# Designing a minibinder against a Woesebacteria ATPase domain

The binder covers a largely helical surface of a histidine kinase/HSP90-like ATPase domain-containing protein from Candidatus Woesebacteria. Charged side chains, a hydrophobic patch and neighboring loops make up this surface, which the 93-residue minibinder meets mainly with its second and third helices.

Target sequence: MNDSLTEAKNWAVSLTPLEPNQKHYCKTRDIFQARLEHFKDEMIKSVGENTASLITAVAGEIGNNSFDHNLGNWPDILGIYFSYSLTQKRIILADRGLGILATLKKVKPQLTDHKEALKTAFTETISGRAPENRGNGLKFVRKVITENSLRLSFQTGNALLQLKDQDVSMKIEETEDKMRGCLAVIEY

Starting binder sequence: QIPKIKLDAKKFSVKDAEKFLDETLKYAKNHSEKKRNLFEHENMGELRKVLLALGIKEKDREKLYRLFAEVAINGSKKAAKEFIKLFEKALKQ

Backbone model:
């Protein structure tokens, strides 16, 4: 099993709470941020500073969201899986956190559906939530993906959002696999 | 281009933090939400390096990161004041 996407997916859906491949494990936000900066420096050489900044801002927002909502309250394995491939032009982020639905229920207790929660996180301005006091990061992610030549798939629970440039609608599908946390794939 | 404010860990005082946050507030006042998010991401790295070099404990660094994000993205003057209060306290430990 050498593919990072399969590795990340298997870790995210596993019932067994083990640490993921150490090469890609960011136990703390500071480790994640350091590796993201290194990735940005490498990426600048091929796509230029402006594009590298946009892509790393998207990846940074997704990874920071995992820490913002789970710090001090991780269900089992703290931190995130973070890998990238300059040749495949792909970034993978995963966590075993609370997931989008559980997090949003704190400010919208009527939410009961993973698909509705995922749509809400990417489209609505959400206030009153302490980590979200800094802004609506996934809404920003959607804006950057749809305005540029980028693709995002984002799974939480059994809900999968797929976004690409020029998308006017939110296509959210039900998945066969179910996870508590999140799995995101960015392609550029 | 998104400005990156250079910070010097060897002399990052409370006064330097106030200047950094004032520059951040000025940017937030004058730019779109998209640009404010990009600014926050570019300058969070500079802040992280300084706080690590100063030996600020992880618990305090996490709070300071969240407060900086509120300043940068939302233009929160309240968050800026809270940042300075916490930073000053964290420096004395």
């Amino acid at each position: 099993m050498n593919d990072s996407l399969t590795e990340a997916k298997n870790w995210a859906v596993s019932l067994t709470p083990l640490e993921p491949n150490q090469k890609h494990y960011c136990k703390t936000r500071d480790i994640f941020q350091a590796r993201l900066e290194h990735f940005k420096d490498e990426m600048i050489k091929s796509v230029g500073e402006n594009t590298a900044s946009l892509i790393t801002a998207v990846a940074g927002e997704i990874g920071n969201n995992s820490f913002d909502h789970n710090l001090g309250n991780w269900p089992d394995i703290l931190g995130i899986y973070f890998s990238y491939s300059l040749t495949q032009k792909r970034i993978i982020l995963a966590d075993r956190g609370l997931g989008i639905l559980a997090t949003l229920k704190k400010v919208k207790p009527q939410l009961t559906d993973h698909k509705e929660a995922l749509k809400t996180a990417f489209t609505e301005t959400i206030s009153g939530r302490a980590p979200e006091n800094r802004g609506n990061g996934l809404k920003f992610v959607r804006k950057v993906i749809t305005e540029n030549s980028l693709r995002l798939s984002f799974q939480t629970g059994n809900a999968l959002l797929q976004l690409k440039d020029q998308d006017v609608s939110m296509k959210i599908e039900e998945t066969e696999d179910k996870m508590r946390g999140c799995l995101a794939v960015i392609e550029y | 281009q998104i400005p990156k404010i250079k910070l010097d860990a060897k002399k990052f005082s409370v006064k330097d933090a106030e200047k950094f946050l004032d520059e951040t507030l000025k940017y937030a006042k004058n730019h779109s939400e998209k640009k404010r998010n990009l600014f926050e991401h570019e300058n969070m790295g500079e802040l992280r390096k300084v706080l690590l070099a100063l030996g600020i404990k992880e618990k305090d660094r996490e709070k300071l990161y969240r407060l900086f994000a509120e300043v940068a993205i939302n233009g929160s003057k309240k968050a800026a004041k809270e940042f300075i209060k916490l930073f000053e306290k964290a420096l004395k430990q």

All structures and outcomes here come from computational predictions of the interface, not from measurements.

## The third helix and the far side of the binder

Trial 1 combines E58R and R61L in the binder's third helix. E58 sits near the like-charged target D30, while R61 forms a salt bridge with it. If the binder takes on both replacements, its engagement with the target will likely be impaired. R58 now pairs with D30, as does binder R48, but L61 only grazes it, and binder K49 loses its bridge to target E37. The new pairings apparently cannot make up for the old ones.

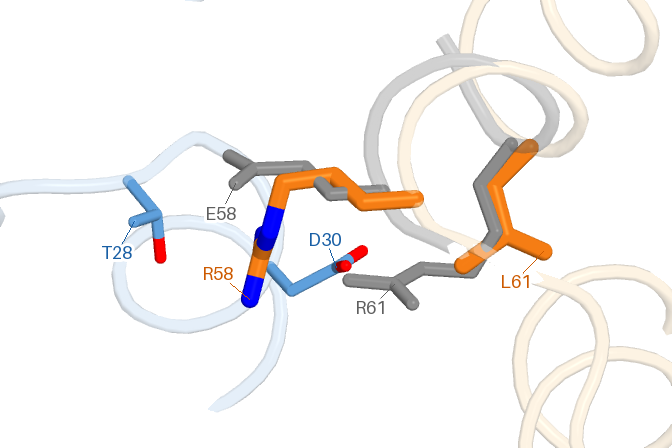
E58R and R61L near target T28 and D30, with old side chains gray, new ones orange and target residues blue. Each close-up shows one of several predicted models, with close polar atoms joined by dashes; the text goes by what most predictions agree on, which may be fewer bonds.

Trial 2 makes K78E in the binder's fourth helix, where the lysine has no lasting contact with the target. The variant's predicted interaction gains strength over the starting design, so it becomes the running best. The glutamate makes no lasting contact either, leaving the gain unexplained.

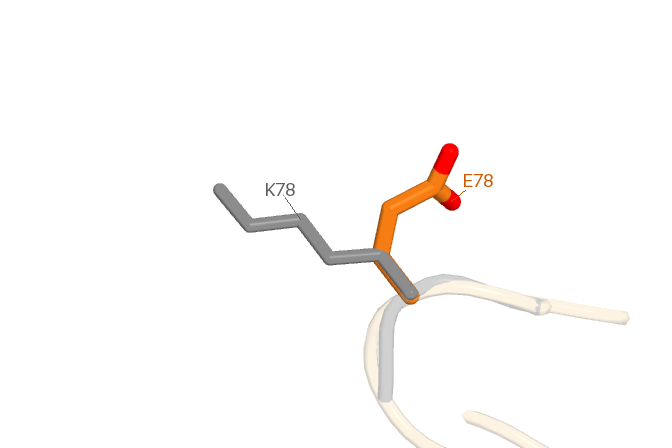
K78E, with no target residue close enough to be drawn.

## Along the second helix

Trial 3 makes R48H. Binder R48 lies against target D30, Q33 and A34 and forms a salt bridge with target E37. R48H probably impairs binding. The histidine hydrogen-bonds to D30 and touches Q33, but the bridges to E37 from both this position and binder K49 disappear. A shorter, mostly neutral side chain plausibly serves that acid less well.

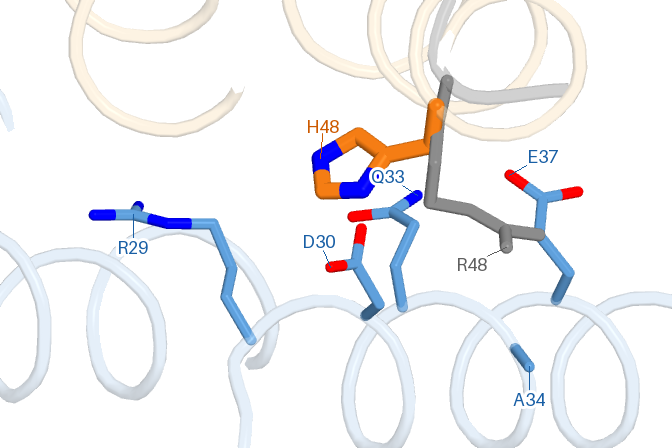
R48H beside target R29, D30, Q33, A34 and E37.

Trial 4 pairs E42D with R61Y. Binder E42 forms a salt bridge with target K40 and a hydrogen bond with target S53, while binder R61 pairs with target D30. Adding both replacements should make binding far weaker. The prediction finds no reliable placement for the binder. Shortening one side chain and neutralizing the other could disturb both salt bridges, but their effects cannot be separated.

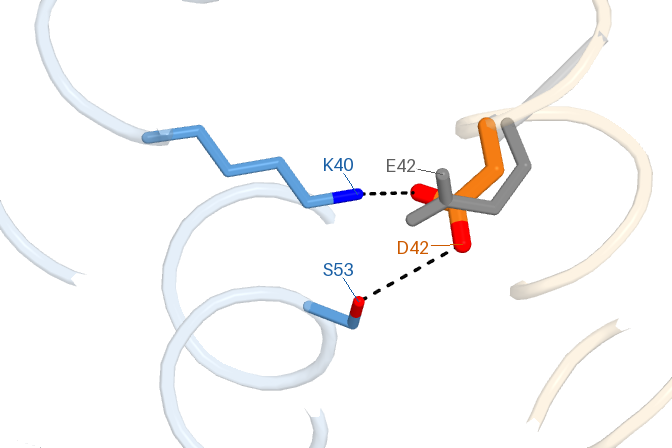
E42D beside target K40 and S53.

Trial 5 makes L52I, where the binder's leucine just brushes target D30. Following L52I, predicted binding is essentially unaltered, and the running best keeps its leucine. Isoleucine brushes D30 too, suggesting that the branching of this marginal side chain matters little.

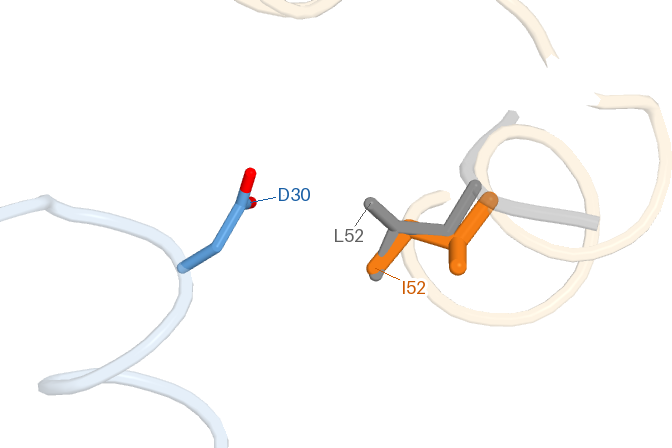
L52I near target D30.

## Across both helices

Trial 6 combines R48F and E70A. Binder R48 spans target D30, Q33, A34 and E37, and binder E70 rests against N133 in a target loop. With both replacements, engagement will likely be severely impaired. No dependable bound arrangement emerges. Phenylalanine offers the nearby acids neither charge nor hydrogen bonds, and alanine may fall short of the loop, so either could be responsible.

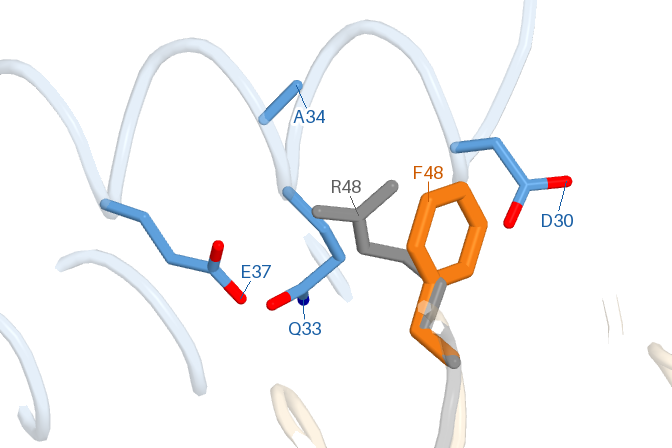
R48F, with the variant laid onto the earlier design's pose, beside target D30, Q33, A34 and E37.

Trial 7 combines N37D and Y65K. Binder N37 touches target F140, while binder Y65 lies against target R29 and D30 and hydrogen-bonds to the latter. The variant's predicted interaction loses a great deal of strength against the running best. Again the binder's position is uncertain. An acid beside an aromatic ring and a lysine beside R29 are both plausible liabilities.

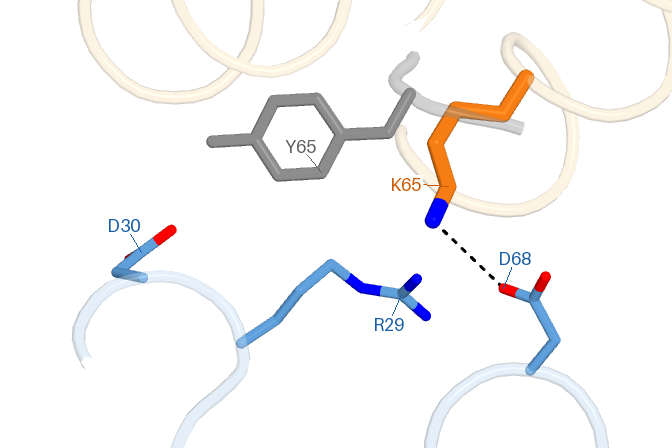
Y65K near target R29, D30 and D68.

## The middle of the second helix

Trial 8 makes E42N, changing the binder glutamate that reaches target K40 and S53. E42N probably weakens binding. Asparagine manages a hydrogen bond to K40 but loses the salt bridge and the bond to S53. The site seems to favor glutamate's combination of charge and reach.

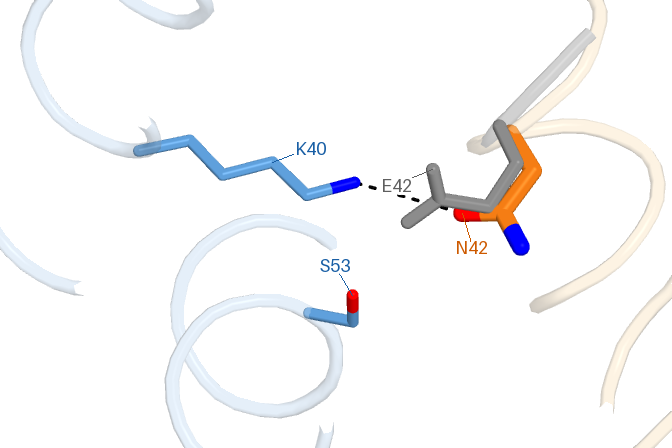
E42N beside target K40 and S53.

Trial 9 makes N37F, where the binder's asparagine touches only target F140. Adding N37F should make binding tighter, and it joins K78E in the running best. The phenylalanine settles against target E61, N136, G137 and F140. Glycine's lack of a side chain leaves room for a ring, which probably covers surface that asparagine left open.

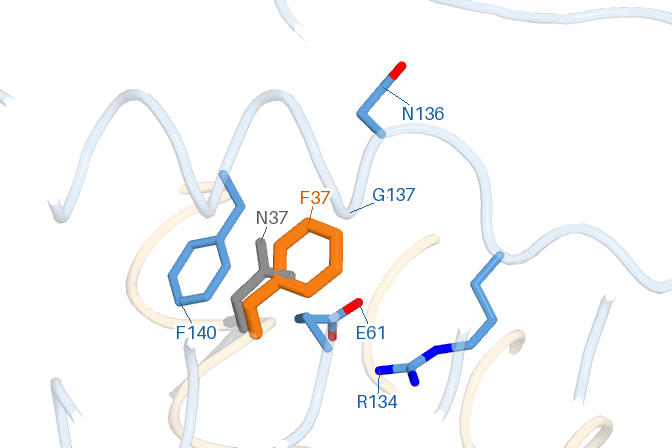
N37F among target E61, R134, N136, G137 and F140.

Trial 10 makes L38F next door, where the binder's leucine nestles against target L54 and F140. Following L38F, predicted binding is greatly reduced. The ring touches L54 and A57 but loses F140, and binder K34 loses its packing against target F140 and K143. The extra bulk probably unseats this stretch of helix: neighboring hydrophobic positions need not suit the same shape.

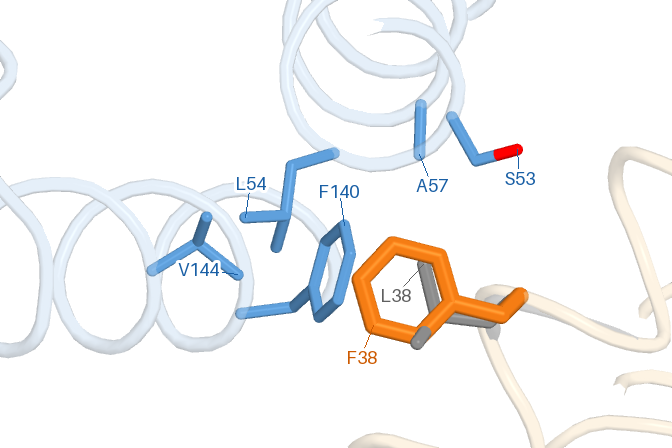
L38F among target S53, L54, A57, F140 and V144.

## The third helix opposite target R29 and D30

Trial 11 makes R61I, replacing the binder arginine that pairs with target D30. If the binder takes on R61I, its engagement will likely be sharply impaired. Isoleucine keeps no stable contact with the target, and binder L38 also loses touch with target F140. This single replacement suggests that the salt bridge helps seat the whole binder, consistent with trials 1 and 4.

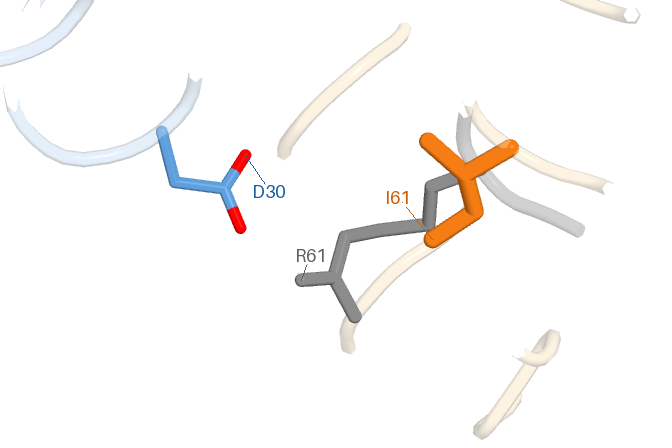
R61I near target D30.

Trial 12 makes E62V. Binder E62 lies along target R29 and forms a salt bridge with it, although it also sits near the like-charged D30. The variant's predicted interaction loses strength against the running best. Valine makes no persistent contact, and binder K49 loses its bridge to target E37. The attraction to R29 apparently outweighs any repulsion from D30.

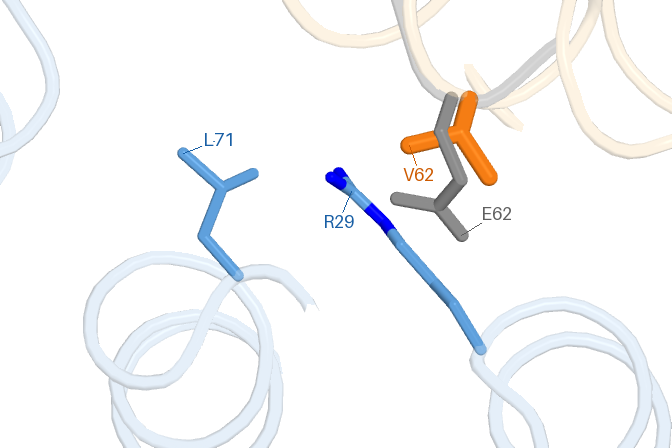
E62V near target R29 and L71.

## The edges of the interface

Trial 13 combines K34E and R48H. Binder K34 rests against target F140 and K143 and pairs with target E147, while binder R48 touches target D30, Q33 and A34 and pairs with target E37. Together the replacements probably improve binding, and both enter the running best.

Binder E34 keeps the packing and switches its salt bridge to K143, despite the nearby charge of E147. Binder H48 hydrogen-bonds to the side chain and backbone of D30 and touches Q33 and A34, although the bridges to E37 again vanish. Since R48H alone fared worse in trial 3, K34E may be the helpful change. But K34E is never tried alone, and the binder now carries F37, so the histidine may also fit better than before.

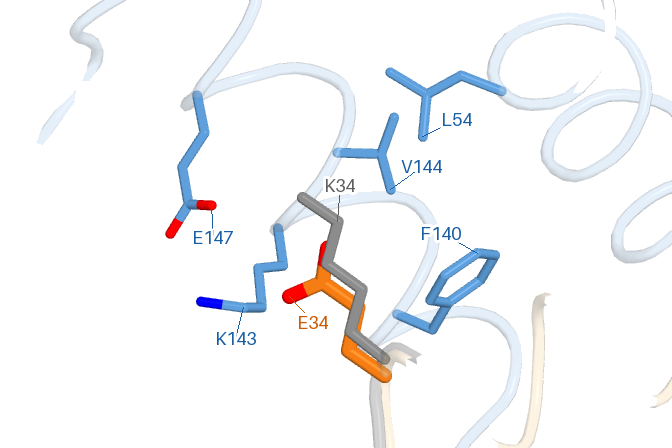
K34E among target L54, F140, K143, V144 and E147.

Trial 14 makes R66Y, where the binder's arginine sits near the like-charged target R29. Adding R66Y should make binding weaker. Tyrosine reaches target P131, but binder E33 loses a hydrogen bond to target N136, and binder H48 loses its contacts with target A34 and the D30 backbone. The ring may shift the binder enough to cost more than the relieved repulsion returns.

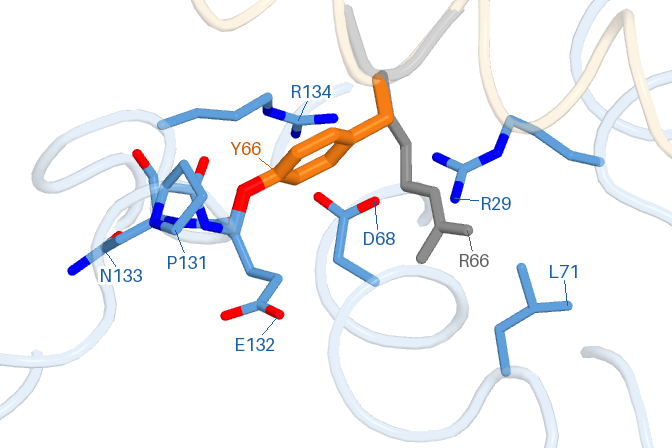
R66Y near target R29, D68, L71, P131, E132, N133 and R134.

Trial 15 combines F37Y and R61D. Binder F37 lies against target E61, N136, G137 and F140, and binder R61 pairs with target D30. Following these replacements, predicted binding is reduced. Tyrosine keeps the ring's contacts and adds a hydrogen bond to the G137 backbone, while aspartate faces D30 with the same charge. Given trial 11, the lost salt bridge is the likelier cause, though tyrosine's own effect remains unknown.

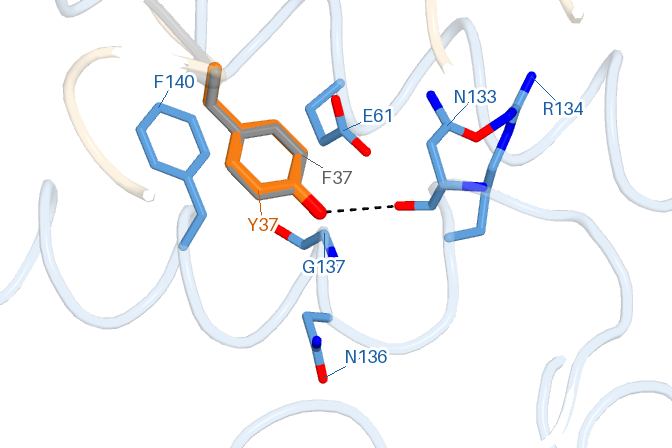
F37Y among target E61, N133, R134, N136, G137 and F140.

## What this target wants from a binder

The best design comes from trial 13 and carries K34E, N37F, R48H and K78E. Its interface is confidently modelled, and it is predicted to bind far better than the starting design.

Final binder sequence: QIPKIKLDAKKFSVKDAEKFLDETLKYAKNHSEEKRFLFEHENMGELHKVLLALGIKEKDREKLYRLFAEVAINGSKEAAKEFIKLFEKALKQ

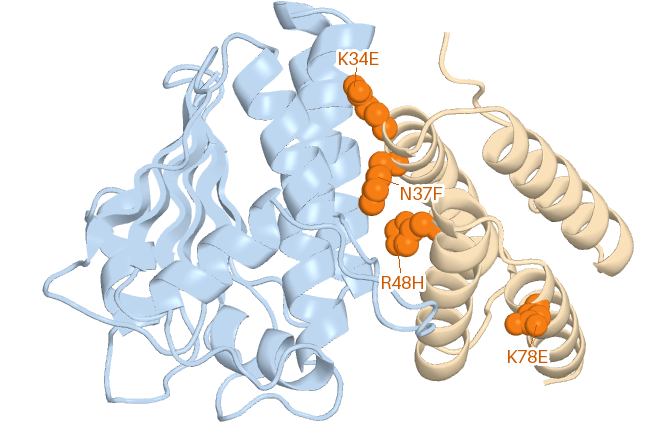
The final complex, with the target pale blue, the binder pale orange and side chains that differ from the start as orange spheres.

Around target F140, the predictions favor phenylalanine at binder position 37 and the smaller leucine at 38. They favor complementary charges on either side: binder E42 for target K40, R61 for target D30 and E62 for target R29. Binder E34 and H48 are favored as a pair, and E78 for reasons the contacts do not reveal. Binder E40, H41 and Y65 also engage the target, but none is tested alone.

The predictions argue against giving up arginine at binder position 61, trading the glutamates at 42 or 62 for shorter neutral side chains, and placing phenylalanine at 38 or tyrosine at 66. Here, removing a like-charge pairing does not seem worth the loss of established contacts.